User: The target is a response regulator from an unclassified Sphingomonas: MHALIIENQFLIATHVEDCLRDLRYKSFDVVETQEASIAAAEEHCPDLITADHKLALGTGVDAIHAICADRNIPFVLITCYPKEVERELPDAKILAKPISSDALSDAVREAVAAVGKTSGSQHADI

The starting nanobody, numbered sequentially, is: QVQLVESGGGLVQAGGSLRLSCAASGSSISDLQMGWYRQAPGKQRDFLAVIDQDGSAFYADSVKGRFTISRDNAKNTAYLQMNSLKVEDTAVYYCAAAYGISEKEIYWGQGTQVTVSS

Predicted complex (target, then binder):
Amino acid sequence: MHALIIENQFLIATHVEDCLRDLRYKSFDVVETQEASIAAAEEHCPDLITADHKLALGTGVDAIHAICADRNIPFVLITCYPKEVERELPDAKILAKPISSDALSDAVREAVAAVGKTSGSQHADI
Amino acid sequence: QVQLVESGGGLVQAGGSLRLSCAASGSSISDLQMGWYRQAPGKQRDFLAVIDQDGSAFYADSVKGRFTISRDNAKNTAYLQMNSLKVEDTAVYYCAAAYGISEKEIYWGQGTQVTVSS
Repeated sequence: MHALIIENQFLIATHVEDCLRDLRYKSFDVVETQEASIAAAEEHCPDLITADHKLALGTGVDAIHAICADRNIPFVLITCYPKEVERELPDAKILAKPISSDALSDAVREAVAAVGKTSGSQHADI
Repeated sequence: QVQLVESGGGLVQAGGSLRLSCAASGSSISDLQMGWYRQAPGKQRDFLAVIDQDGSAFYADSVKGRFTISRDNAKNTAYLQMNSLKVEDTAVYYCAAAYGISEKEIYWGQGTQVTVSS
């Protein structure tokens, strides 16, 4: 399984990658901008997206909108500002910083389960 | 070549406090994310805390509220203030530094031993 990690803090991205390896994700793209995330998803469509909302350029919300416009990919947003993200993506799985391995694992399982319940949908409305 | 040297480790009684220092050379820490990790014997290295270039901090759940990461760019040093120490906090503590995602390199210190006695 392939994961896309959208995070501008390399030490945080390394921790997220380690947690996802324990959830049996074996290949990863790690990117720090909205534009790079869109390009990475086109080159290798991910089975999961984790995104920080604040990026070096752009936002995690805008990256998710662009990547998932016509694809049903489970995602988790990680943010210090969960209320702002809830307004922009009210059905999103949002994980408030600071994160732990257990909280990330639970959020990923919930996001994957939610996409499985909507299988057969032509367009994921995130 | 970023070089990191930890200090301030030692023996402390449970409930006590320690402050670890990480002195950097070869680069200004104003360009670096700074982090703290620990490794107990026979275990994998655990993430504890990170502080970005803007001073925003991020903690593992296990240490939130007890540990505080900080930076002093003028002294080129990062710190970990550890309060309410427990025996299970006994480990070798490592400072880490990174520039950004495109560099994909983590610089590590040598480690400093923290031993918490009951």

Model: All structures and binding outcomes here are computed predictions, not assay results.

User: Should I expect the binder mutations S30->K, Q33->E, F58->I and G100->T to boost binding?

Model: Yes, a boost is predicted, making this variant the current lead. In CDR1, E33 keeps glutamine's hydrogen bonds to the target's F10 and L11 backbone, where a carboxylate may suit exposed amides. CDR2 position 58 trades target I99 for K97 and P98, while K30 and T100 make little contact. The binder shifts, its Y37 hydrogen-bonding to target L11 and its R45 forming a salt bridge with target D18. No single mutation can take the credit.

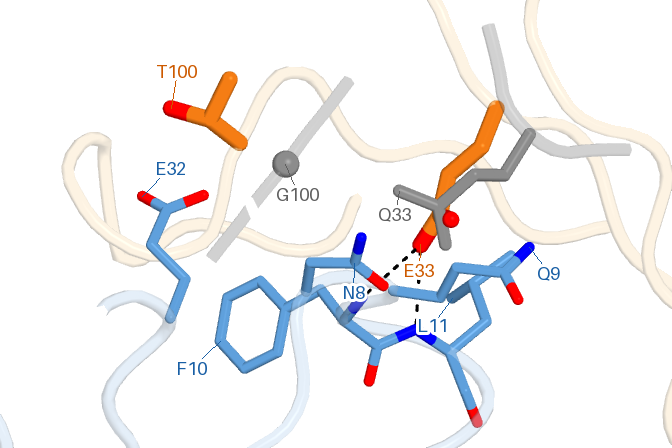
Q33->E and G100->T, old side chains gray and new orange, with target N8, Q9, F10, L11 and E32 in blue. Dashes in these pictures mark polar contacts in a single prediction; the text counts only contacts that most of the models share.

User: Tell me if Y59->F with I101->M compromises predicted binding.

Model: Yes, predicted binding is badly compromised, and no reliable pose emerges. In CDR3, I101 rests against target N8, F10, V30 and E32, and flexible methionine may fit there less well. Binder Y59 only grazes target P98.

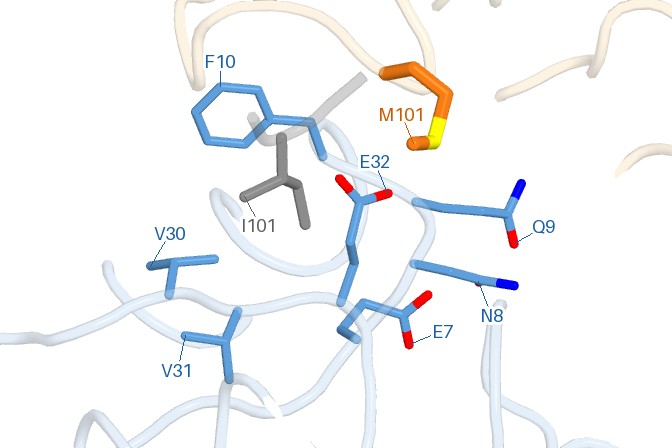
I101->M overlaid on the current lead's pose, near target N8, F10, V30 and E32.

User: Do I58->T, A96->P, I101->G and S102->K reduce computed affinity?

Model: Yes, predicted affinity falls sharply, with no dependable pose. Threonine and glycine would remove nonpolar surface from the binder's I58 and I101 contacts, and proline may distort the backbone where A96 meets target L11.

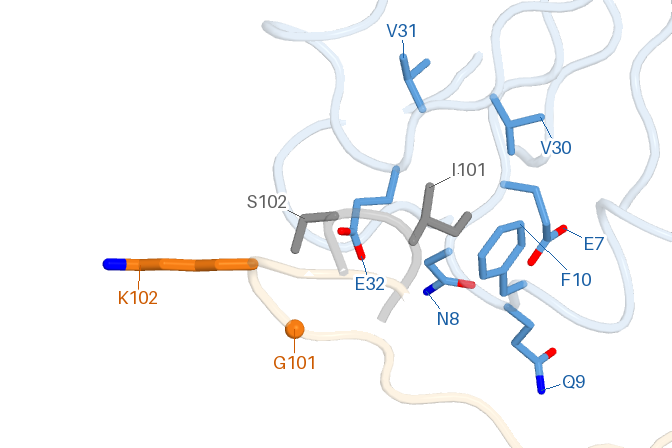
I101->G and S102->K overlaid on the current lead's pose, near target F10, V30 and E32.

User: Does the variant with Y59->A and S102->G lose modelled affinity?

Model: Yes, a large loss is predicted, and its placement is uncertain. Binder S102 bonds to target E32 through its backbone, as glycine also could, so the contacts don't explain this. Extra loop flexibility might.

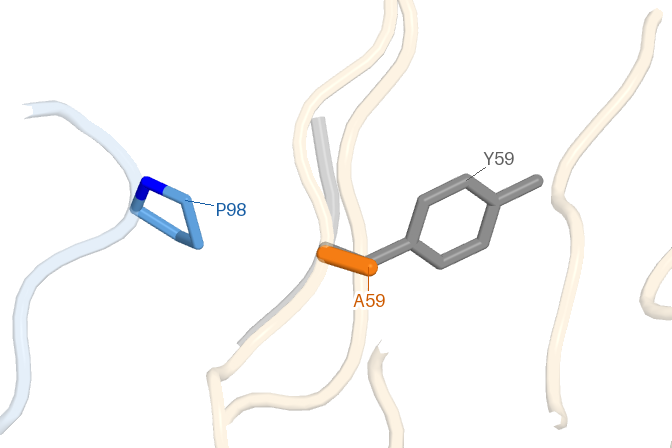
Y59->A beside target P98.

User: Is weaker binding expected from G35->Y, I58->V, Y59->R and A96->V?

Model: Yes, far weaker binding is predicted, without a credible pose. The binder's small G35 and A96 both lie by target L11, so larger side chains may crowd that leucine out.

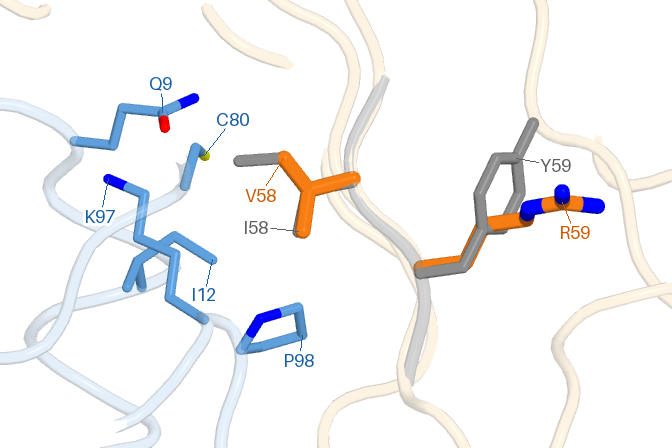
I58->V and Y59->R overlaid on the current lead's pose, near target C80, K97 and P98.

User: Should I expect G35->D, T100->A, I101->Y and S102->T to boost binding?

Model: No, expect a steep decline. The complex cannot be modelled with confidence, but aspartate may bury a charge beside target L11, and tyrosine may be too bulky against target F10.

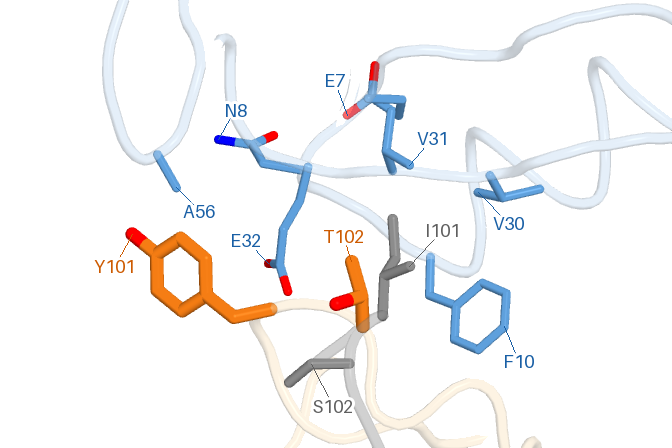
I101->Y and S102->T overlaid on the current lead's pose, near target N8, F10 and E32.

User: Tell me if Y59->L with I106->V compromises modelled binding.

Model: It doesn't; predicted binding strengthens, and this becomes the current lead. Binder L59 grazes target P98 as tyrosine does. In CDR3, the shorter V106 keeps target F10 and L11 but gives up T14, and S102 loses its backbone bond to target E32. These contacts leave the gain unexplained.

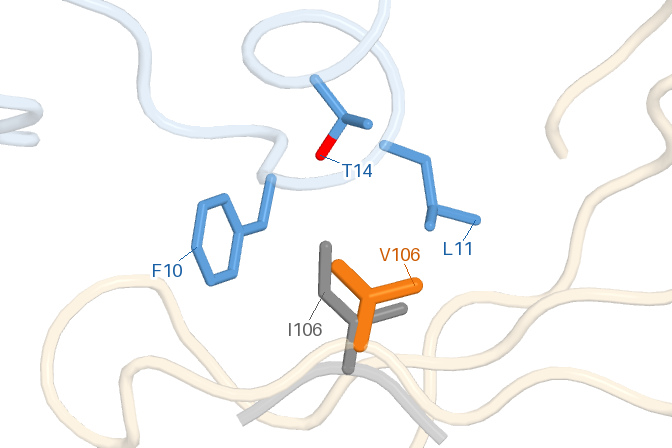
I106->V beside target F10, L11 and T14.

User: Do A97->Y and V106->I reduce predicted affinity?

Model: Yes, computed affinity drops greatly. Both CDR3 positions keep their contacts around target L11, but the binder shifts. Its R45 loses the salt bridge to target D18, and its Y37 loses a bond to the target's H15 backbone. New packing on target I12 and F10 apparently cannot compensate.

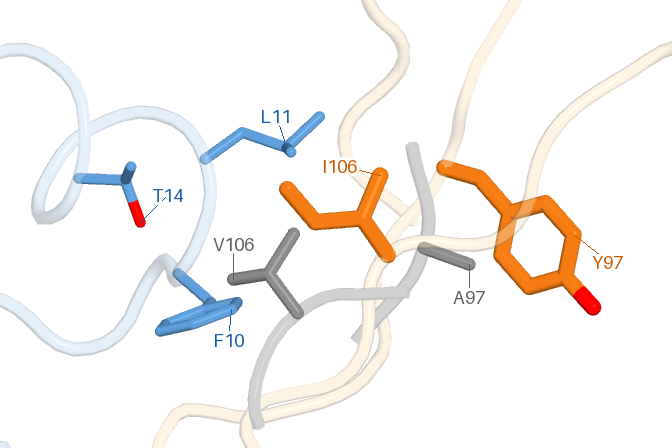
V106->I and A97->Y beside target F10, L11 and T14.

User: Does the variant with Y99->R and E103->P lose computed affinity?

Model: No, it gains predicted affinity and becomes the current lead. Both new CDR3 residues merely brush target F10. However, binder S102 now bonds to target E32 through backbone and side chain, and K104 settles against target F10, although I101 eases off E32. Proline may stiffen the loop, and shedding negative charge may suit this acidic patch.

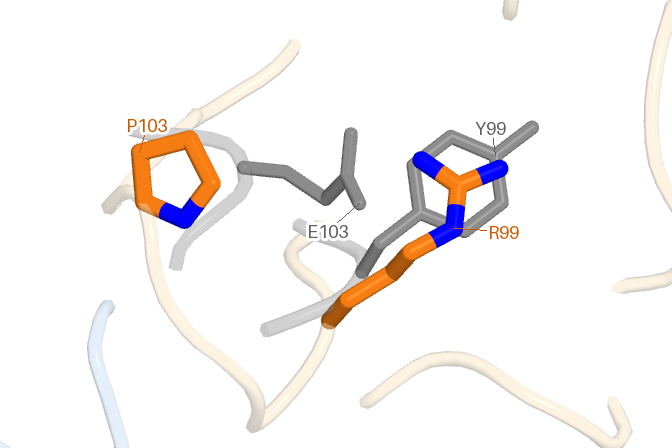
Y99->R and E103->P, with no target residue close enough to draw.

User: Is the variant with G35->Q and A97->R predicted to bind less well than the current lead?

Model: Yes, much weaker binding is expected, with no trustworthy pose. Both original residues are tiny and lightly touch target L11, so long polar replacements probably lack room.

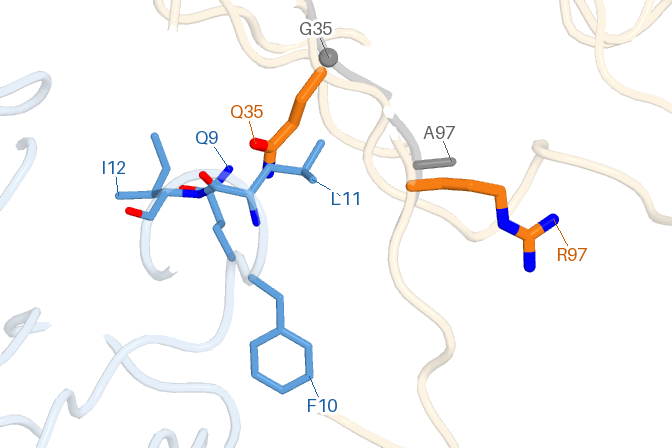
G35->Q and A97->R overlaid on the current lead's pose, near target F10, L11 and I12.

User: Should I expect G35->R with I101->A to boost binding?

Model: No, expect a large decline and no settled pose. Binder I101 now only skims target F10 and E32, so arginine crowding target L11 is the likelier cause, though it isn't tested alone.

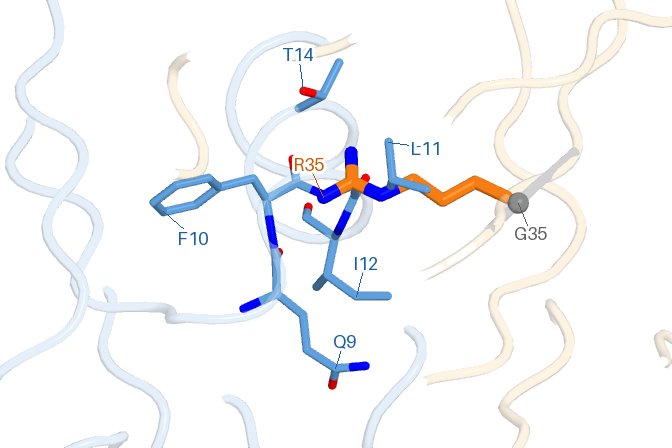
G35->R overlaid on the current lead's pose, near target L11, I12 and T14.

User: Tell me if L59->Q with K104->V compromises predicted binding.

Model: Yes, modelled binding is severely compromised. In CDR3, K104 lies along target F10, T14 and V30, hydrogen-bonds to T14 and forms a salt bridge with E17. Short, uncharged valine retains only F10. Binder position 59 still grazes target P98, so losing lysine probably matters more.

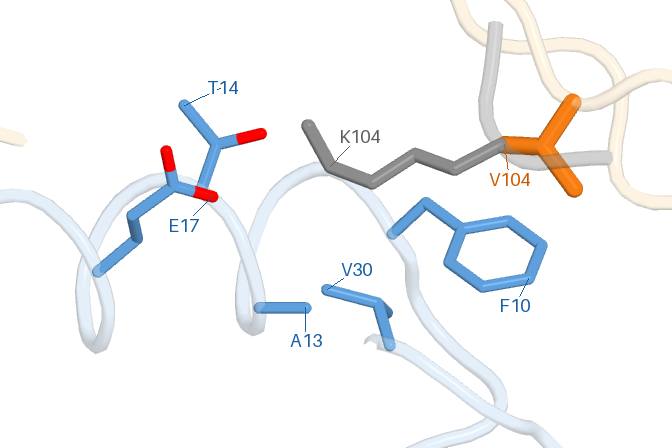
K104->V beside target F10, T14, E17 and V30.

User: Do G35->F, R99->K, T100->K and P103->V reduce computed affinity?

Model: Yes, predicted affinity decreases steeply, leaving the pose unresolved. Phenylalanine may crowd target L11, lysine may disrupt T100's packing against target N8, and removing proline may loosen CDR3.

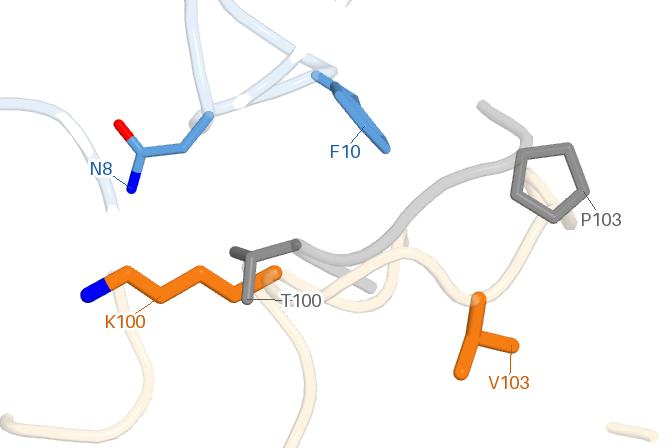
T100->K and P103->V overlaid on the current lead's pose, near target N8 and F10.

User: Does the variant with D52->A, A97->P, I101->L and K104->R lose modelled affinity?

Model: Yes, a heavy loss is predicted, with no convincing pose. The first three positions touch the target only lightly, though proline could bend the base of CDR3. Arginine preserves K104's charge but may not match its fit at target T14 and E17.

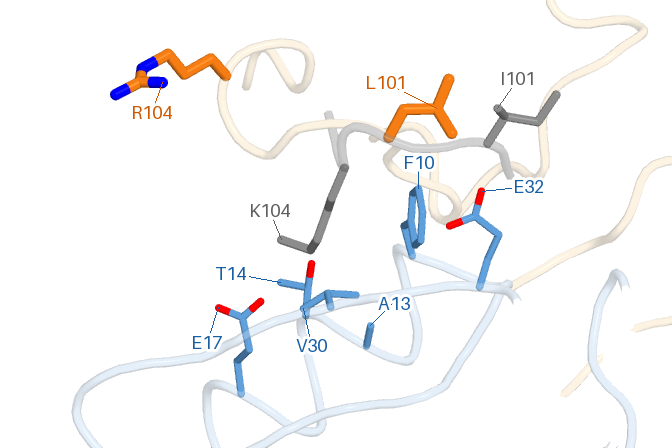
K104->R and I101->L overlaid on the current lead's pose, near target F10, T14, E17 and E32.

User: Is weaker binding predicted for R99->P, T100->S, K104->G and V106->I?

Model: Yes, far weaker binding is expected. Glycine forfeits lysine's bonds to target T14 and E17, and serine scarcely reaches target N8. Hydrogen bonds from binder E33 to target F10 and from the S102 side chain to target E32 also vanish. Isoleucine adds packing on F10, apparently too little to compensate.

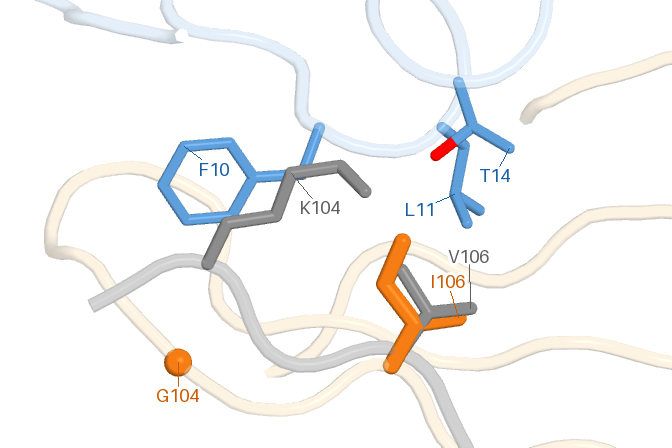
K104->G and V106->I near target F10, L11 and T14, with the current lead overlaid on the new pose.

User: Should I expect G35->D, L59->A, T100->S and S102->L to boost binding?

Model: No, expect a major decline, with the binder's placement in doubt. Leucine cannot make serine's side-chain hydrogen bond to target E32, and aspartate again would put charge beside target L11.

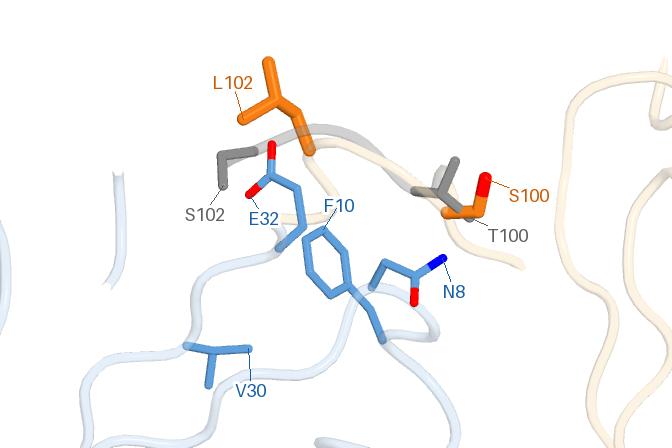
S102->L and T100->S overlaid on the current lead's pose, near target N8, F10 and E32.

User: Tell me if I101->L with S102->N compromises modelled binding.

Model: Yes, predicted binding suffers greatly. Neither new residue holds a stable contact, so the bonds to target E32 disappear. Binder K104 also loses target T14 and E17, suggesting that this stretch of CDR3 positions the lysine.

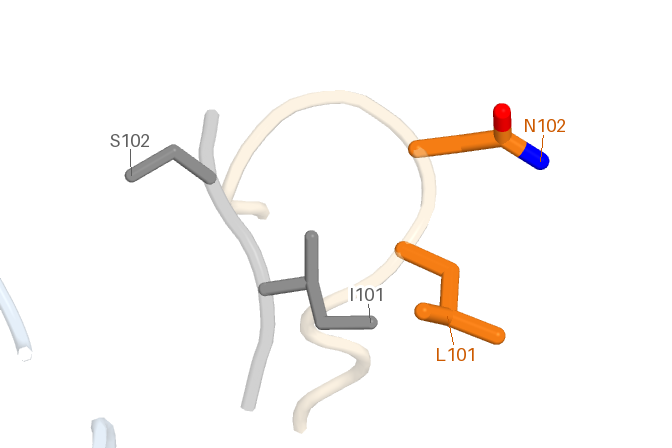
S102->N and I101->L, with the current lead overlaid on the new pose and no target residue close enough to draw.

User: Which design comes out best, and what does this target want?

Model: The best carries S30->K, Q33->E, F58->I, Y59->L, Y99->R, G100->T, E103->P and I106->V. It is predicted to bind far better than the start, with a confidently modelled interface: QVQLVESGGGLVQAGGSLRLSCAASGSSIKDLEMGWYRQAPGKQRDFLAVIDQDGSAILADSVKGRFTISRDNAKNTAYLQMNSLKVEDTAVYYCAAARTISPKEVYWGQGTQVTVSS

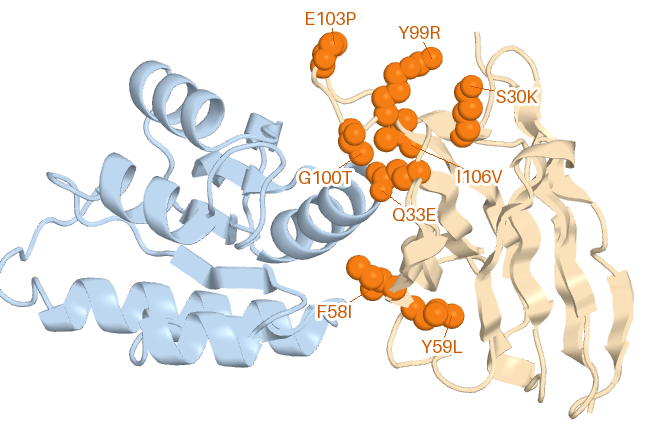
The final complex, target pale blue and binder pale orange, with side chains that differ from the start as orange spheres.

The predictions favor compact nonpolar binder residues around target L11, namely V50, A96, A98 and V106, with E33 bonding to the target's F10 and L11 backbone. Binder I58 covers target C80, K97 and P98. The framework contributes too, with aromatic Y37 and F47 against target H15 and positive R45 against target D18. In CDR3, the predictions favor a small hydroxyl side chain at 102 for target E32, and lysine at 104 to cross target F10 and reach T14 and E17.

They argue against enlarging binder G35, or replacing A97, I101, S102 or K104. Every variant doing so fares far worse, but each combines mutations, so these individual preferences remain inferences.